# Mutating a nanobody against a DUF6318 protein

The target is the DUF6318 domain-containing protein of Actinomyces graevenitzii.

Target sequence: MKWTPTAQEAKKRNEALKMQAPVRPEEIAQNTDEGAVATAKYAIELYNYTFATGNVDEYKALCISDRKSCVKVPVDTLKMHQNGGWVDPIQVTFVSGWVRKDVTKNVVVQLWFYRNASQEHSGQGELQDIPAGKFASLVTLKFDGVEWKVQEIYVEEKH

Starting nanobody, numbered sequentially rather than by an antibody scheme: QVQLQESGGGLVQPGGSLRLSCSASGSSISDYWMGWYRQALGKQRELVANILTNGGAFYIDSVKGRFTISRDNAKNMVYLQMNSLKPEDTAVYFCNARDPEAKSDDSKDSYWGQGTQVTVSS

Computed backbone of the complex, before any changes:
């Protein structure tokens, strides 16, 4: 434990920890395509909020499956923040989102969005770049009778 | 323009395996999300699996753990390894290429093969 953050790094971490939670959409309680799309967008925003702040509760409440995107994100986030790490806040701008009609037994939202560049901080002085760019995503969802829940999230950069 | 041709279908016993192949021509598949769909007699066509350009794979629940989608961009090929086959897997299987930046299900954003029949019967 020889690394000590600079004043600038400590300020950046403090700013990330104060990031405001994304607004939970009212449509999450509506069993409609609009509700599914709103929930999928919320999931992408909540993912970024979770890493910036270390607050995993809302993500865990939304992404409830046993799949990697639901299970590993809270675990990795808690481990990173316990080690003094964080991710600089990420903002996304959605271009499109729609429920895929070629899937008949699952609800799948396809998203297209832009993401700003950011950095992951190890808490030990190491940095990893998170690239800015265009991204496409598939979010699988299930309505549990009360509200939408996320089953799985896939994201990839587009060039 | 991407042109897709499936192969590898056939008749198998329950519990058997098949490997489907999808050969692409006209353009590289490297920028497309590739997928396998199936259509059983009298049913609507349904997604079975998608594979993203980075290799991330999505499966519908009924095939998870039994089927594996893969791609070989250098050979312009997509595969579906189908293990532990069940009678309910009987269908025509179609290969699909889809633009990840699509804004709708518009047919101009995707390309389809002719299909290959898979029959699972005892």
């Amino acid at each position: 434990m020889k690394w000590t953050p600079t004043a600038q790094e400590a300020k950046k971490r403090n700013e990330a920890l104060k990031m405001q939670a994304p607004v939970r959409p009212e449509e999450i309680a509506q069993n409609t395509d609009e509700g599914a799309v709103a929930t999928a967008k919320y999931a992408i925003e909540l993912y970024n909020y979770t890493f910036a702040t270390g607050n995993v509760d809302e993500y865990k409440a939304l992404c409830i499956s046993d799949r990697k995107s639901c299970v590993k994100v809270p675990v990795d986030t808690l481990k990173m923040h316990q080690n003094g790490g964080w991710v600089d806040p990420i903002q996304v701008t959605f271009v499109s989102g729609w429920v895929r009609k070629d899937v008949t037994k699952n609800v799948v939202v396809q998203l297209w969005f832009y993401r700003n560049a950011s950095q992951e901080h190890s808490g030990q002085g190491e940095l990893q770049d998170i690239p800015a760019g265009k991204f496409a995503s598939l979010v699988t969802l299930k309505f549990d009778g009360v509200e939408w829940k996320v089953q799985e999230i896939y994201v990839e950069e587009k060039h | 323009q991407v042109q897709l041709q499936e192969s590898g279908g056939g008749l198998v016993q329950p519990g058997g395996s098949l490997r489907l192949s999808c050969s692409a021509s006209g353009s590289s598949i490297s920028d497309y999300w590739m997928g396998w769909y199936r259509q059983a007699l009298g049913k609507q066509r349904e997604l079975v699996a998608n594979i993203l350009t980075n290799g991330g794979a999505f499966y519908i629940d009924s095939v998870k753990g039994r089927f594996t989608i893969s791609r070989d961009n250098a050979k312009n090929m997509v595969y579906l390894q189908m293990n532990s086959l069940k009678p309910e897997d009987t269908a025509v299987y179609f290969c699909n290429a889809r633009d990840p930046e699509a804004k709708s299900d518009d047919s101009k954003d995707s390309y389809w093969g002719q299909g290959t029949q898979v029959t699972v019967s005892s």

All structures and mutational effects described here come from computation, not from experiment.

## CDR2 and the CDR3 loop

The first mutant is F58->W, in CDR2, where the binder's phenylalanine rests against V108, T140 and Y154 on the target's strands. It scores far below the starting sequence, which remains the parent. No reliable binding pose emerges, suggesting that the double ring of tryptophan is too bulky for this site.

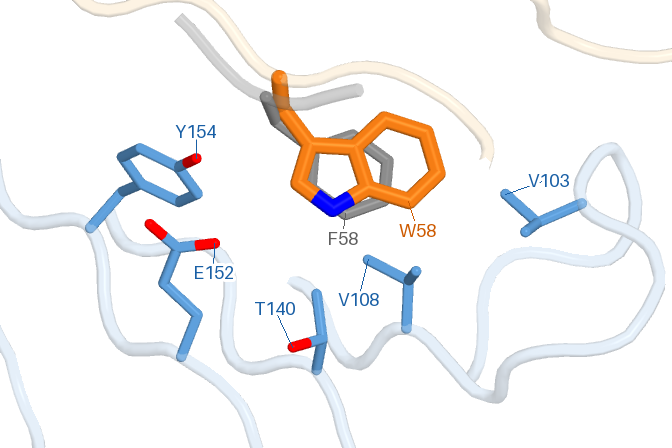
F58->W, with the old side chain in gray, the new one in orange, and target V103, V108, T140, E152 and Y154 in blue. Each close-up shows one of several predicted models, with close polar atoms joined by dashes; a bond that most other predictions lack is treated as absent in the text.

D106->S removes a negative charge from a CDR3 position with no stable target contact. The change is predicted to be neutral and is not kept. Serine also stays clear of the target, and new contacts elsewhere, binder Q44 with target T104 and binder A102 with target W98, bring no net gain.

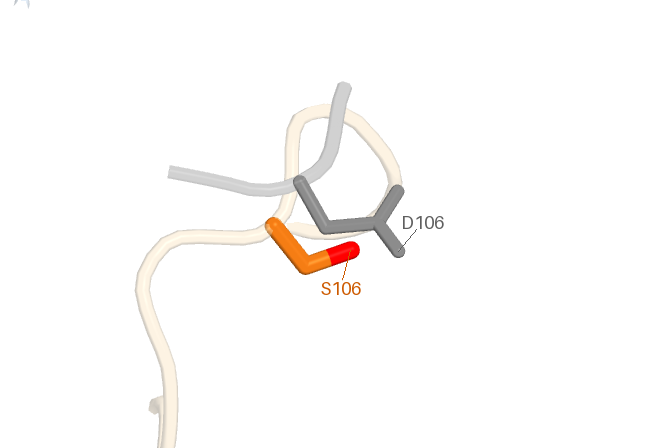
D106->S, with no target residue near enough to draw.

A102->P alters a CDR3 alanine that only grazes target S96, W98 and Q110. This mutant is superior by the score and becomes the parent sequence. The proline lies against target W112, while binder N54 gains packing against target E156 and binder D61 a backbone hydrogen bond with target N106. Some contacts disappear, including the salt bridge from binder E101 to target K134. Proline probably helps by stiffening the loop and presenting its ring to an aromatic surface.

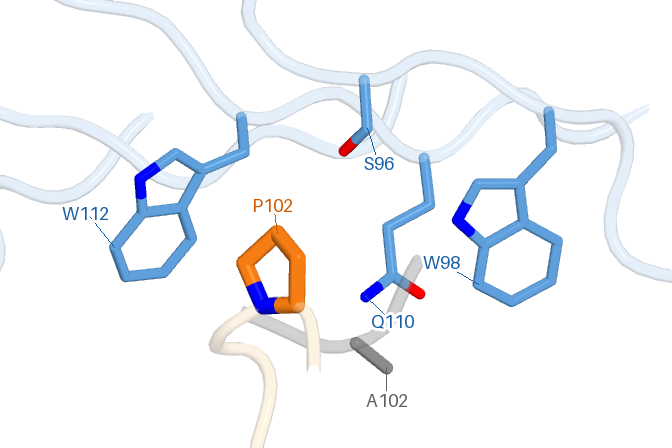
A102->P beside target S96, W98, Q110 and W112.

T53->S trims a methyl group from a CDR2 residue that hydrogen-bonds to target E156 and K158, with a backbone bond to E156 as well. The mutation is predicted to be beneficial and joins the parent sequence. Serine preserves these bonds, and binder D31 gains a backbone hydrogen bond to target K158. The hydroxyl appears to be the useful part, and losing the methyl may let neighboring residues settle closer.

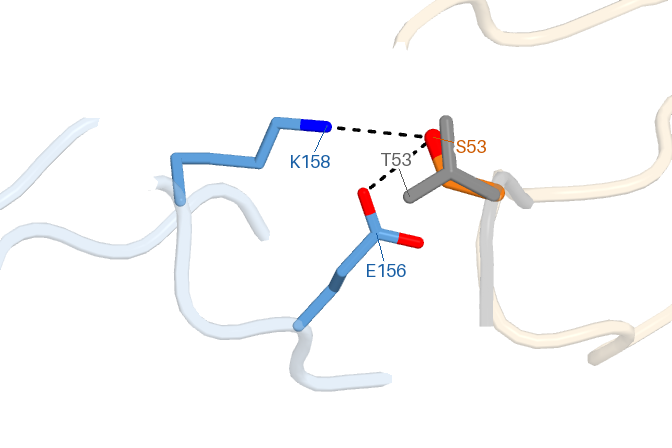
T53->S with target E156 and K158.

F58->Y adds a hydroxyl to the ring that now touches target V103, V108, T140 and Y154. It is predicted to be tolerated without advantage, so phenylalanine stays. Tyrosine retains the contacts with V108, T140 and Y154 and hydrogen-bonds to target N106. The shared six-membered ring seems to do the work.

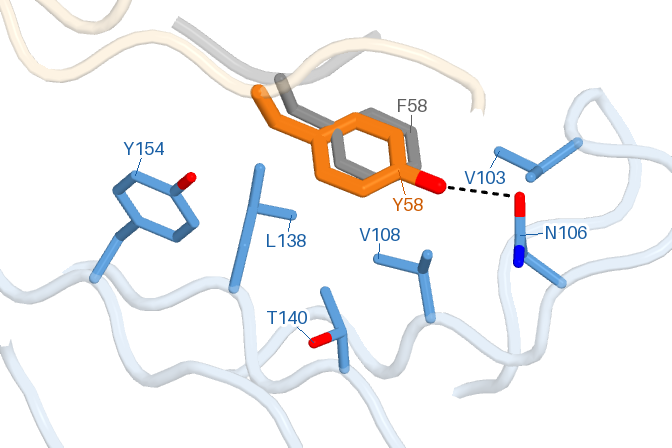
F58->Y among target V103, N106, V108, L138, T140 and Y154.

S107->A changes a CDR3 serine that has no lasting contact with the target. The mutant scores about level with the parent sequence and is set aside. Alanine finds no partner either, which likely explains the indifference.

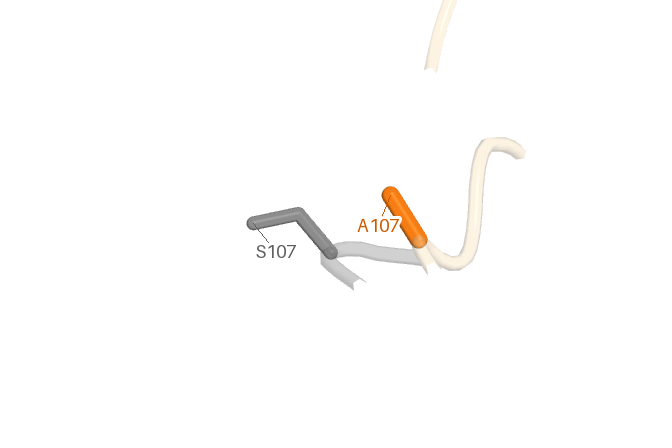
S107->A, with no target residue within drawing range.

## CDR1 and CDR2 against the target's strands

W33->M replaces the CDR1 tryptophan that covers target Q110, A136 and L138 and hydrogen-bonds to target E156. It is predicted to be severely damaging, and W33 is retained. The complex can no longer be modelled with confidence. A flexible methionine presumably cannot replace either the broad ring surface or its NH donor.

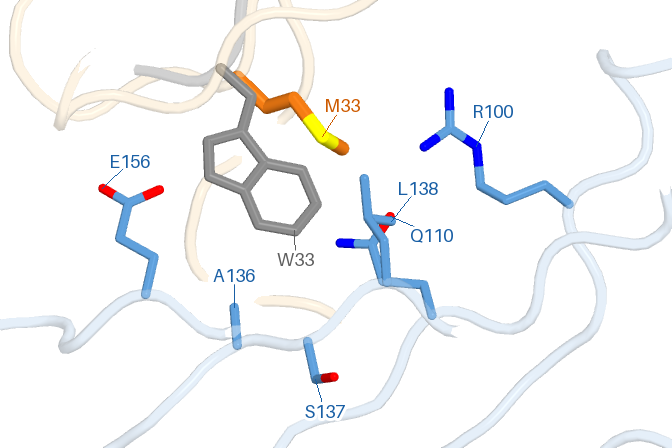
W33->M with target R100, Q110, A136, S137, L138 and E156.

N50->R puts a long, positive side chain in CDR2, where asparagine hydrogen-bonds to target R100. The mutant is far inferior by the score and is dropped. With no dependable pose to inspect, the likely causes are crowding and repulsion from the target's arginine.

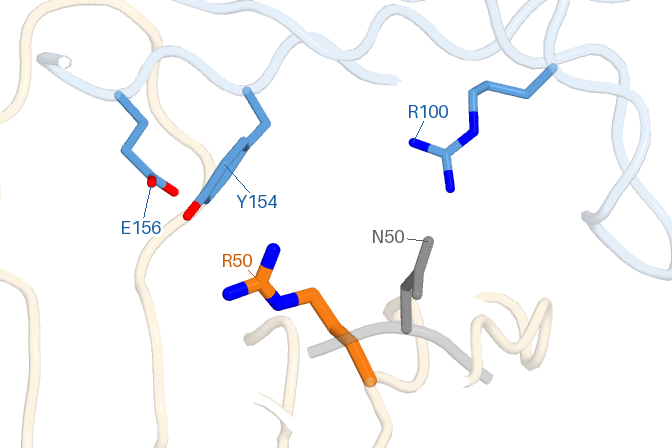
N50->R near target R100, Y154 and E156.

F58->T exchanges the ring lying on target V103, V108, T140 and Y154 for a small polar group. The change is predicted to be strongly deleterious and is not adopted. Threonine makes no persistent contact, and hydrogen bonds vanish between binder E46, L47 and N50 and target T104, D102 and R100, respectively. The ring may therefore also hold nearby binder residues against that target loop.

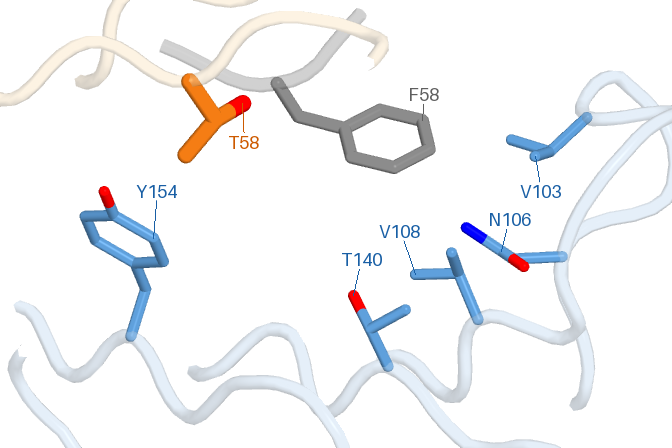
F58->T with target V103, N106, V108, T140 and Y154.

## CDR3 around target W112 and D102

P100->V replaces a CDR3 proline nestled against target W112, A136 and K158. It scores far below the parent sequence, which stands. Of those partners valine keeps only W112, and binder D31 and S53 lose their hydrogen bonds to target K158. Gains elsewhere, including a salt bridge from binder D61 to target K142, do not compensate. Proline may both shape the loop and position K158 for its other partners.

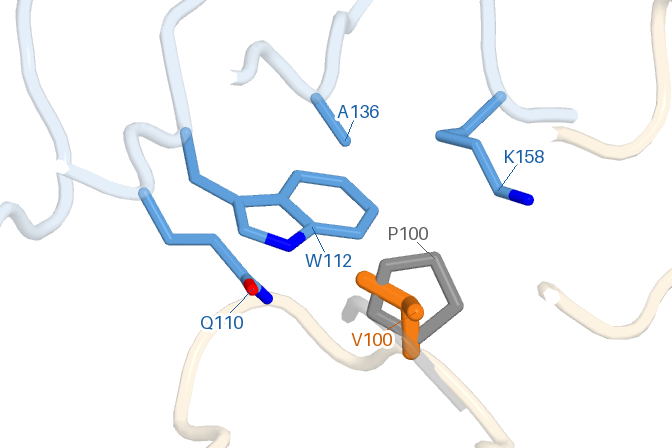
P100->V beside target Q110, W112, A136 and K158.

P102->I puts a branched hydrophobic residue in place of the binder proline resting on target W112. It is predicted to be harmful, so proline remains. Isoleucine merely brushes target W98, and binder P100 also loses W112, although it gains a backbone hydrogen bond to target Q110. This suggests that the position rewards proline's geometry more than hydrophobic bulk.

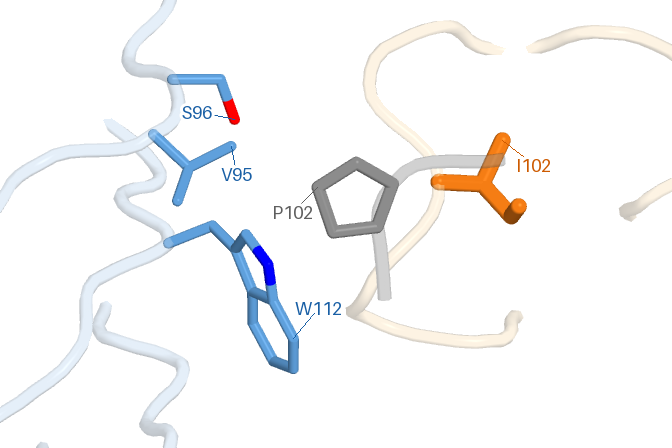
P102->I with target V95, S96 and W112.

P100->Q introduces a flexible amide where the binder's proline meets target W112, A136 and K158. The mutant is greatly inferior by the score and is discarded. Glutamine trades that packing for a hydrogen bond to target Q110, while binder S53 loses target K158 and binder E101 loses target W112. As with valine, the arrangement around K158 seems to depend on the proline.

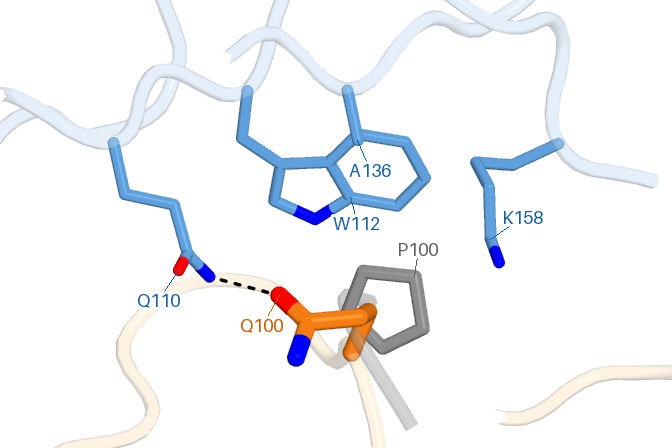
P100->Q among target Q110, W112, A136 and K158.

R98->K changes a CDR3 arginine that forms a salt bridge with target D102 but also lies near the positive target R100. The swap is predicted to be harmless, though no better, and is not carried forward. Lysine scarcely reaches D102 and is no longer close to R100, so lost attraction and relieved repulsion may cancel.

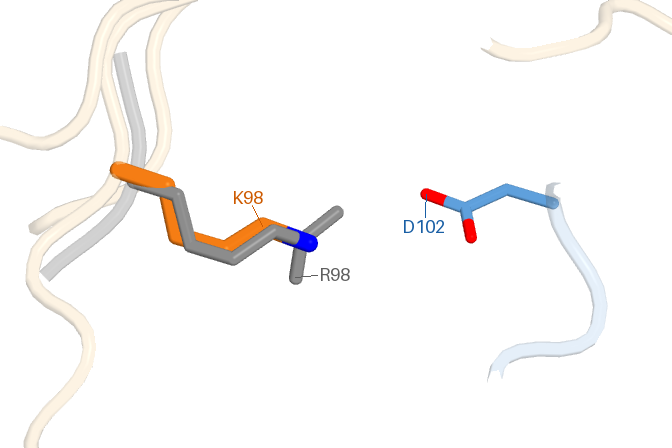
R98->K with target D102.

## CDR2 near target L138 and Y154

F58->I keeps a hydrophobic side chain but removes the ring that contacts target V103, V108, T140 and Y154. It is predicted to be very harmful, and the parent sequence is unchanged. Isoleucine touches only target L138 and Y154, and binder D61 loses its hydrogen bond to target N106. Hydrophobicity alone appears insufficient without a flat ring to span the patch.

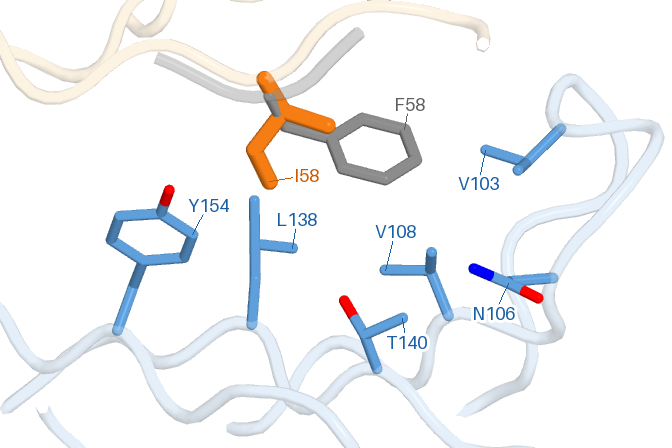
F58->I with target V103, N106, V108, L138, T140 and Y154.

N50->T shortens the CDR2 residue that hydrogen-bonds to target R100. The mutant scores above the parent sequence and takes its place. Threonine gives up that bond and only lightly touches target L138, so the contacts do not explain the gain. A compact, uncharged residue may simply fit better, consistent with the arginine result.

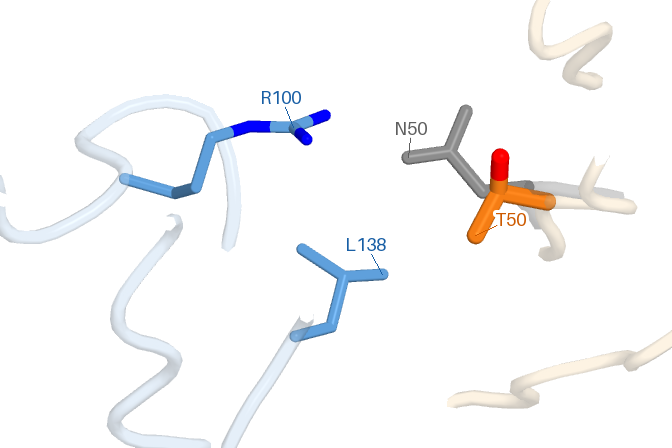
N50->T beside target R100 and L138.

F58->N places a polar amide where the ring now meets target N106, V108, T140 and Y154. It is predicted to be highly deleterious and is rejected. Asparagine has no stable partner, and binder framework residues Y37, E46 and L47 lose hydrogen bonds to target R100, T104 and D102, respectively. Extra packing by binder L52 and N54 does not make up for this. As with F58->T, removing the ring seems to loosen the neighboring interface.

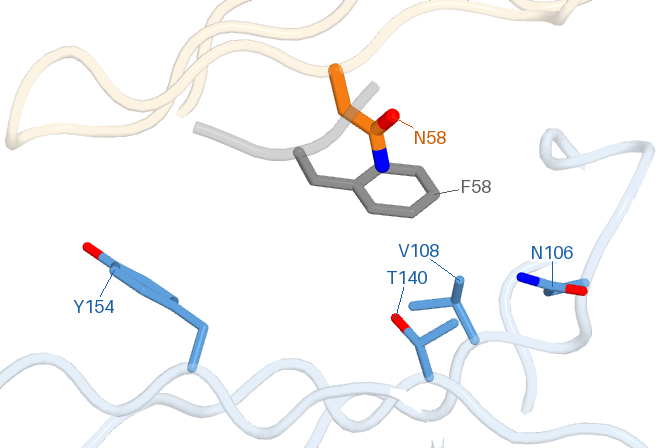
F58->N with target N106, V108, T140 and Y154.

## The whole interface

The best design is N50->T/T53->S/A102->P. It scores far above the starting nanobody, and its interface is predicted with confidence.

Final sequence: QVQLQESGGGLVQPGGSLRLSCSASGSSISDYWMGWYRQALGKQRELVATILSNGGAFYIDSVKGRFTISRDNAKNMVYLQMNSLKPEDTAVYFCNARDPEPKSDDSKDSYWGQGTQVTVSS

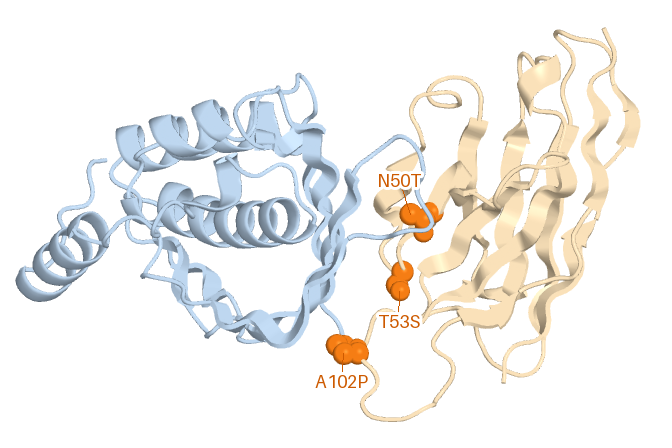
The final complex, with the target in pale blue, the binder in pale orange and the side chains that differ from the start as orange spheres.

The predictions favor a binder that lays aromatic rings on the target's strands. Binder W33 covers target Q110, A136, S137 and L138 while hydrogen-bonding to E156. Binder position 58 needs a six-membered ring, phenylalanine or tyrosine, against target V108, T140 and Y154. In CDR3, prolines are preferred at 100 and 102, both against target W112. In CDR2, small hydroxyl residues do best at two positions: threonine at 50, and serine at 53, where it bonds to target E156 and K158.

Binder framework residues Y37, E46 and L47 hydrogen-bond to the target loop from R100 to T104 in the final model, although no mutant tests them directly. Binder positions 98, 106 and 107 accept the substitutions tried without benefit.

The predictions argue against methionine at binder position 33, arginine at 50, replacement of either proline, and tryptophan or a nonaromatic side chain at 58. Shape appears to matter more here than an added hydrogen bond, since neither binder Y58 nor binder Q100 improves the design by making one, while binder T50 improves it despite losing one.